# Fitting a nanobody to the toxin RelE

How do you hold a surface where greasy side chains sit right beside charges of both signs? Covering the first can mean stripping water from the second, a cost that needs a polar partner to repay it. That is the problem posed by the addiction module toxin RelE from Mycobacteriaceae. Every structure and outcome here is a model's prediction, untested by experiment.

The target: MADRDAQPWRIELSKEVDQWLDTLPLKAKAQAVRALDLLSERGTELGMPHSRKLADRLWELRFRCERVNQRITSTVEPKRRIITLTTFGKQRNNKRKEVQRARNVLRRHRGDSR

The starting nanobody, our current lead: QVQLVESGGGLVQAGGSLRLSCAASGFTVSNAYTWWYRQAPGKEREWVAAISLGDGSTWYADSVKGRFTISRDNAKNTVYLQMNSLKPEDTAVYYCNVFEKEGRVLYPRYWGQGTQVTVSA

Backbone model:
Amino acid sequence: MADRDAQPWRIELSKEVDQWLDTLPLKAKAQAVRALDLLSERGTELGMPHSRKLADRLWELRFRCERVNQRITSTVEPKRRIITLTTFGKQRNNKRKEVQRARNVLRRHRGDSR
Amino acid sequence: QVQLVESGGGLVQAGGSLRLSCAASGFTVSNAYTWWYRQAPGKEREWVAAISLGDGSTWYADSVKGRFTISRDNAKNTVYLQMNSLKPEDTAVYYCNVFEKEGRVLYPRYWGQGTQVTVSA
């Protein structure tokens, strides 16, 4: 059995992401938890099509949630921690707005850590 | 120390049944999403069934719906996979995996050693 470094990444859910996950119907929840499990396993080594860097210190996890192309944004912290920030369903014209929203949440997260 | 021990595998004829067990120690299974994965030779691991922390909501892959049932016994700190109407394509090593949640933190997942299931035609 291949044993990667023996220590998966810790995922800390923002209130937004935690509440969203809690409300999902059964099949969608399984898809979301599976995507988070993959993120925990691979961490910063997870790349396209599953993960993409959006901006400085800002990443998105990408997955299908039933018929929705779902995104969870996150940032990386020391000690193999990944902090989730926002979640949204991808739509034709919402990417820029959602990226800006995620940047705002990241800024608050970093300010609160001071 | 966290441990997961899978058991209950074996050789069975097509149409038969097996019950797999995943006995946990070092954490409480009701605080974890628990997954059964399987891996056939030459293939990537695939999830088969899952049980949610807390209320015990369950999920199944389409290939096993109606045939497999996942359940949890909190008193024994054990998760089960009841496999009915087994088919040769169910042949694989089955692994129990957990994704523990404490508050809003998801803790490292844990893998057991796996248990072999072989279904003969």

Numbering runs sequentially along each chain, without an antibody scheme. All changes are in the binder, and they come in groups, so any explanation is an inference.

## Mutant 1

The predicted grip of Y33W + Y107E + R109A neither tightens nor loosens appreciably. Binder W33 adds target K29 to its contact with V33, and E107 forms a salt bridge with target R10. But A109 gives up arginine's bridges to target D37 and E41. Gains and losses may cancel, and we keep the starting design.

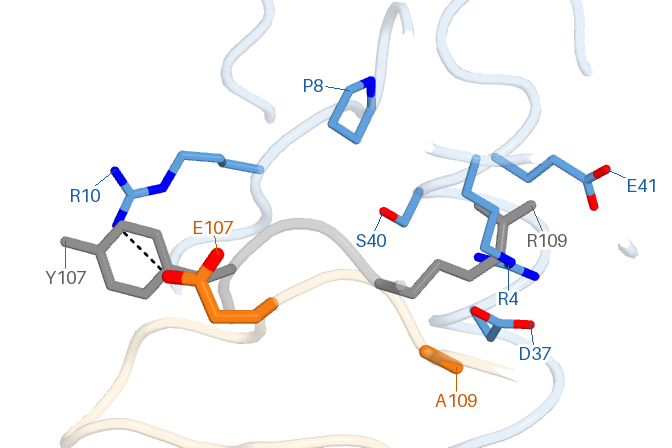
R109A and Y107E near target R10, D37 and E41, with old side chains gray, new ones orange and target residues blue. These views use one predicted model apiece and draw its polar contacts as dashes; a bond that most other predictions lack is treated as absent in the text.

## Mutant 2

After K101H + Y107F + P108V, the binder is expected to show a large loss in affinity. No reliable pose emerges, so we cannot inspect new contacts. Histidine, shorter and mostly neutral, is probably a poor substitute for binder K101 in its salt bridge with target D18.

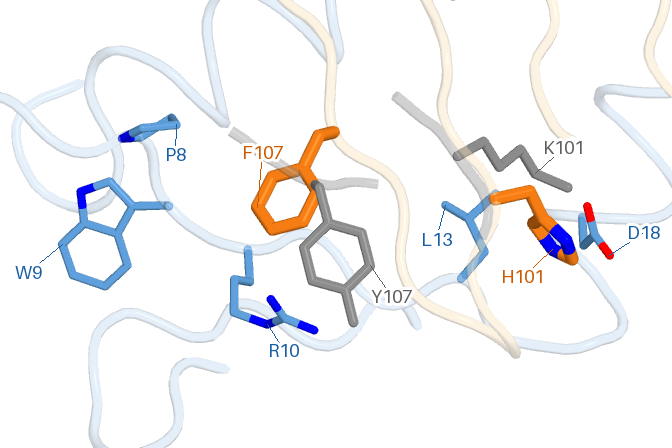
Y107F and K101H, with target R10 and D18.

## Mutant 3

With Y33W + W35F + W59I, the modelled hold tightens greatly. Binder W33 now spreads across target L26, K29, A30 and V33, where tyrosine touched only V33. F35 keeps target V33 and R34, while I59 trades A30 for L26. Moving the large ring to position 33 seems to suit this helical face. Binder R45 also replaces R109 as the partner of target E41. This becomes the current lead.

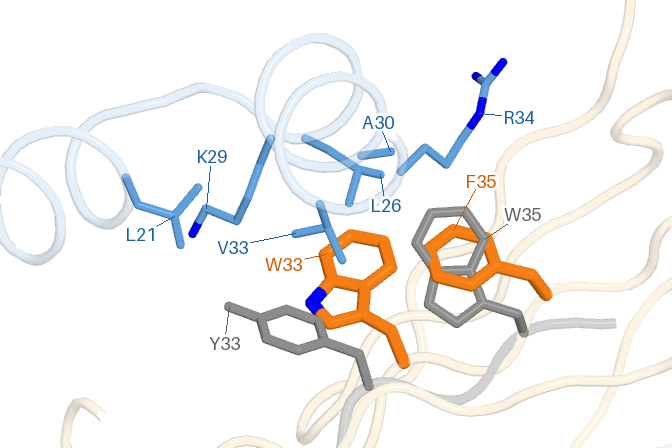
Y33W and W35F, with target L26, K29, A30, V33 and R34.

## Mutant 4

Next comes S57T + I59W + L106Y, and predicted affinity falls far below the current lead's. Binder Y106 keeps its backbone hydrogen bond to target I11, but its side chain leaves I11 and L36 and reaches L21. The ring may be too large for this hydrophobic spot. Binder T57 and W59 both still touch target L26.

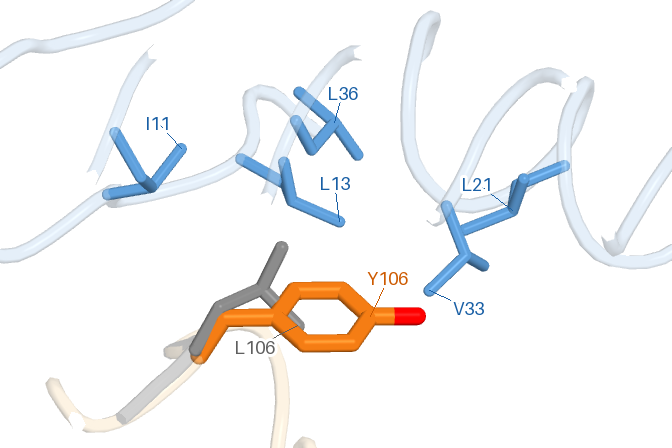
L106Y, with target I11, L13, L21 and L36.

## Mutant 5

F99L + V105T + Y107E is a probable improvement in the model. Binder Y107 only grazed target R10, whereas E107 lies against it and pairs with its charge, a plausible source of the gain. T105 stays on R10 too. The smaller L99 releases target V33 and S40 but retains L36 and D37. We adopt this as the current lead.

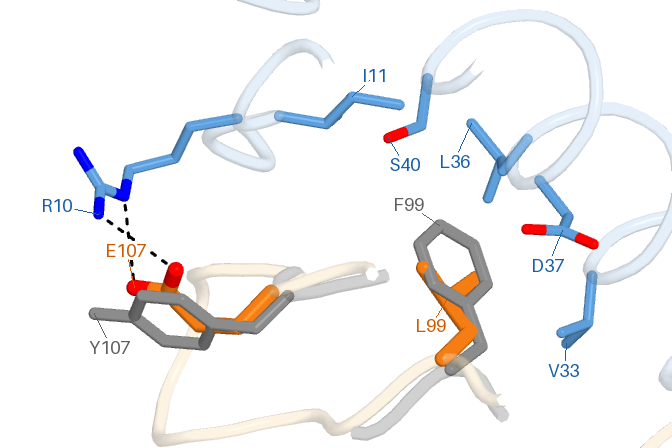
F99L and Y107E, with target R10, L36 and D37.

## Mutant 6

L99S + R104S + P108Q yields a binder predicted to grip less firmly than the current lead. Binder S99 and S104 make hydrogen bonds to target D37 and D18, respectively, but lose the packing of the longer side chains. Q108 abandons target P8, W9 and S40. Apparently the new bonds cannot repay the lost surface.

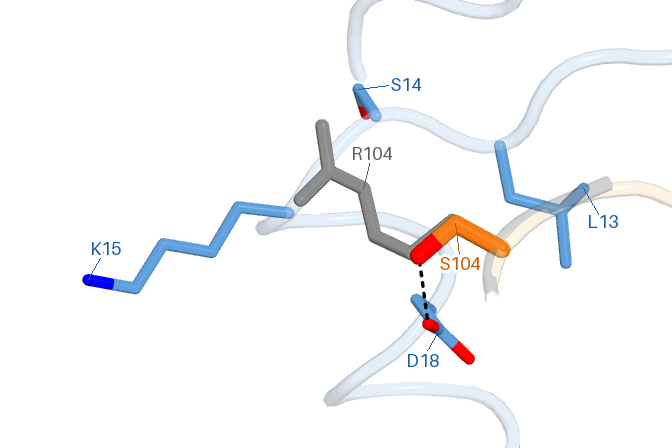
R104S, with target L13, S14, K15 and D18.

## Mutant 7

The computed grip of N97K + R104Q + Y110F loosens. Binder K97 turns a hydrogen bond with target D37 into a salt bridge. However, Q104 keeps its bonds to target L13 while losing arginine's packing along L13, S14 and K15, and F110 leaves target Q7 and P8. An added charge pair guarantees nothing.

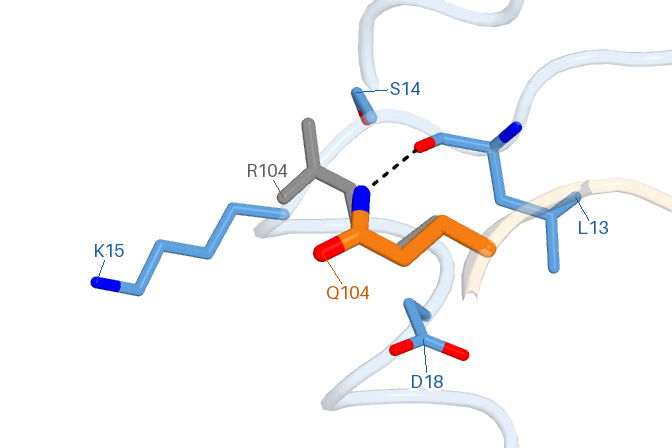
R104Q, with target L13, S14, K15 and D18.

## Mutant 8

After N97M + G103T + T105I, we expect a steep loss in affinity. Binder M97 drops the hydrogen bond to target D37, and I105 puts hydrocarbon against the charged target pair R10 and E12. T103, like glycine, merely brushes target D18. Binder L106 also slips off target L13. These contacts only partly explain the size of the loss.

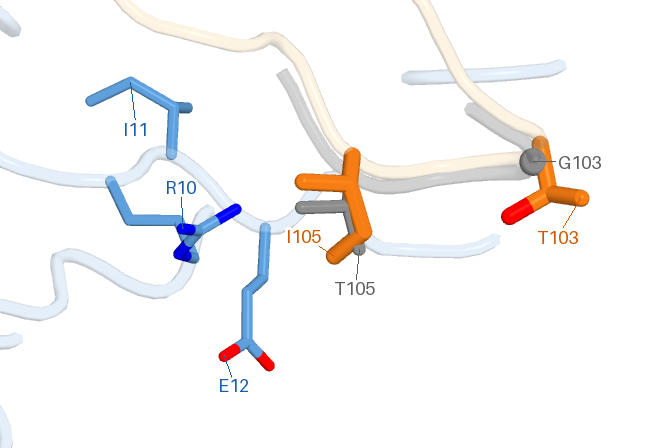
T105I and G103T, with target R10, I11 and E12.

## Mutant 9

With R104D + P108M + Y110K, the predicted hold loosens. Binder D104 retains only its backbone bond to target L13 and brings a negative charge to a site near target D18. K110 drifts off target Q7 and P8. Binder M108 gains contact with target E41 and a backbone hydrogen bond to S40, seemingly too little to compensate.

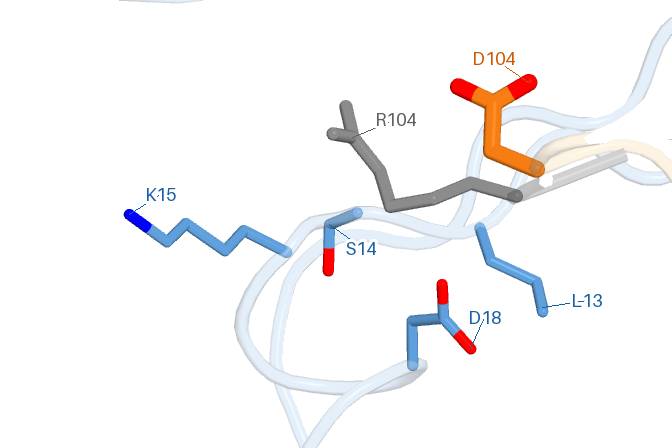
R104D, with target L13, S14, K15 and D18.

## Mutant 10

Now take T58L + V98I + L106P: computed affinity drops sharply. Proline has no backbone NH, and binder P106 loses the strand pairing with target I11, landing on target R81 as the pose shifts. Binder positions 58 and 98 hardly touched RelE to begin with, so proline is the main suspect.

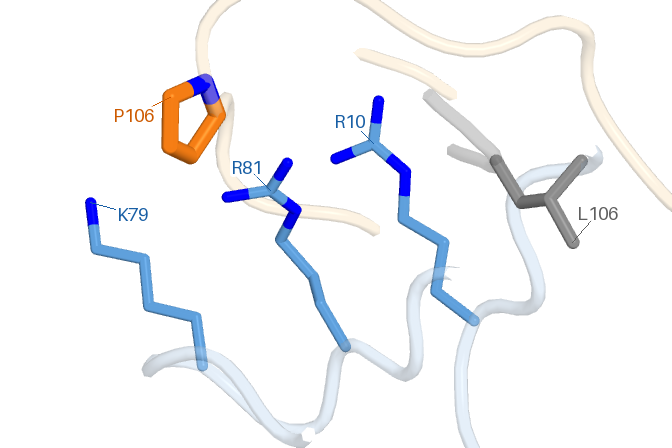
L106P, with target R10, K79 and R81 and the old binder laid onto the new pose.

## Mutant 11

R104Y + P108L + Y110W is a probable impairment of modelled binding. Binder Y104 covers target L13 and D18 but misses S14 and K15, perhaps lacking arginine's flexible reach. L108 swaps target W9 for E41, and W110 moves from target Q7 and P8 to R4.

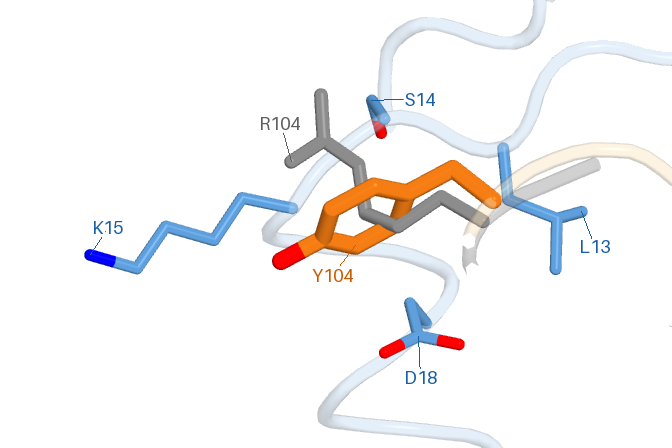
R104Y, with target L13, S14, K15 and D18.

## Mutant 12

I59W + T105I + E107Y yields a binder expected to grip less firmly. Binder W59 adds target L26 to its contacts, and I105 and Y107 both rest on target R10, but the salt bridge to R10 is gone. That arginine seems to want a countercharge as well as cover.

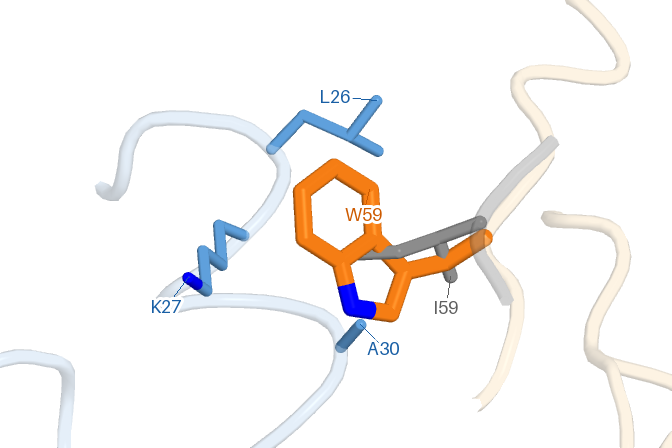
I59W, with target L26, K27 and A30.

## Mutant 13

The predicted grip of F35I + L106V + Y110H tightens. Binder I35 releases target V33, V106 releases target L36, and H110 has no lasting contact, so these losses do not explain the gain. Valine does favor strand geometry, and it preserves the backbone bond to target I11 and the packing on I11 and L13. Binder R109 also regains its bridge to target D37. This becomes the current lead.

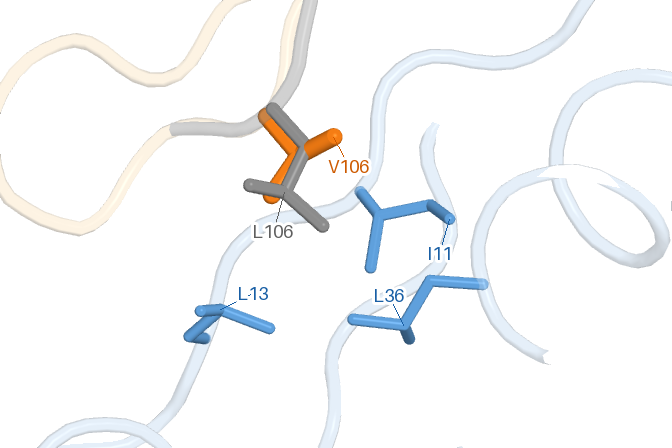
L106V, with target I11, L13 and L36.

## Mutant 14

After I35W + L99G + T105I, the model shows a large loss in affinity. Binder G99 has no side chain to cover target L36 and D37, and I105 cannot make threonine's hydrogen bond to target E12. W35 moves from target R34 and D37 to A30 and V33, possibly crowding binder W33, which loses V33.

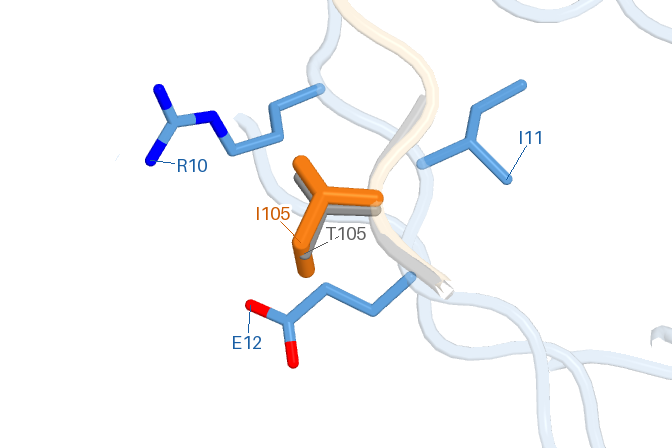
T105I, with target R10, I11 and E12.

## Mutant 15

With T105D + P108I + R109I, the computed hold loosens greatly. Binder D105 bridges to target R10 but sits close to E12, a like charge. I108 leaves target P8, W9 and R10 for D37 and S40, while I109 loses arginine's whole network, including the bridge to target D37.

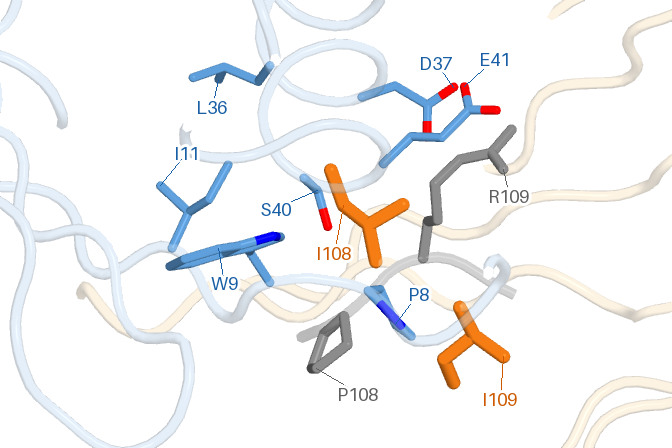
P108I and R109I, with target P8, W9, D37, S40 and E41.

## Mutant 16

For W33G + L99H + R109Q, predicted affinity is far lower than the current lead's. The model finds no dependable pose. These changes remove the ring on target V33, the leucine on L36 and the charge facing D37, and we cannot say which matters most.

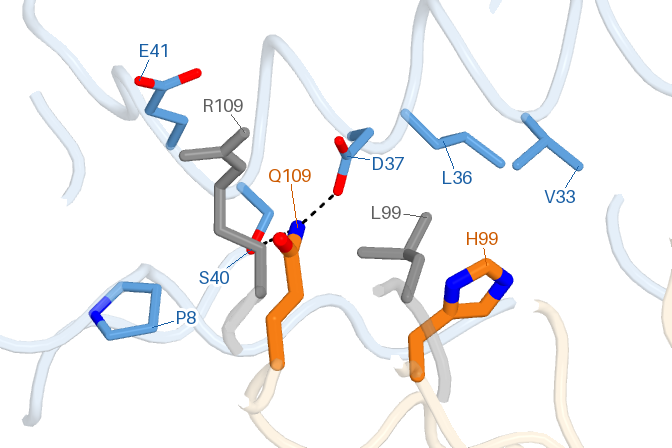
R109Q and L99H, with target L36, D37, S40 and E41.

## What RelE asks of a binder

The best design is mutant 13, which also carries the changes from mutants 3 and 5. Its interface is confidently modelled, and it is predicted to bind far better than the start.

Its sequence: QVQLVESGGGLVQAGGSLRLSCAASGFTVSNAWTIWYRQAPGKEREWVAAISLGDGSTIYADSVKGRFTISRDNAKNTVYLQMNSLKPEDTAVYYCNVLEKEGRTVEPRHWGQGTQVTVSA

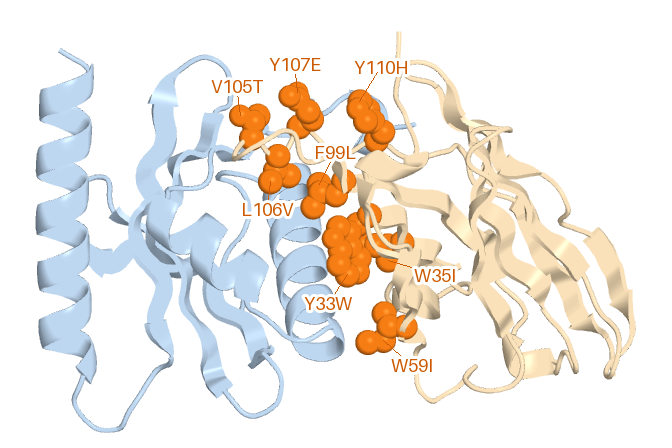
The final complex, with the target pale blue, the binder pale orange and side chains that differ from the start as orange spheres.

Along the target helix, the predictions favor a broad ring at binder position 33, over target K29, A30 and V33, with leaner hydrophobic side chains at 35, 59 and 99. At the target strand, they favor backbone pairing through binder 104 and 106, with a long arginine at 104, a compact aliphatic residue at 106 and proline at 108.

Around that core, they favor matched charges: binder K101 with target D18, E107 with R10, R109 with D37 and R45 with E41. Beside target R10 and E12, a neutral, polar threonine suits binder 105.

They disfavor designs with proline or a bulky ring at 106, isoleucine or aspartate at 105, a very small residue at 99, tryptophan restored at 35 or 59, or R104 replaced. Each of those changes comes with others, so treat them as patterns to test.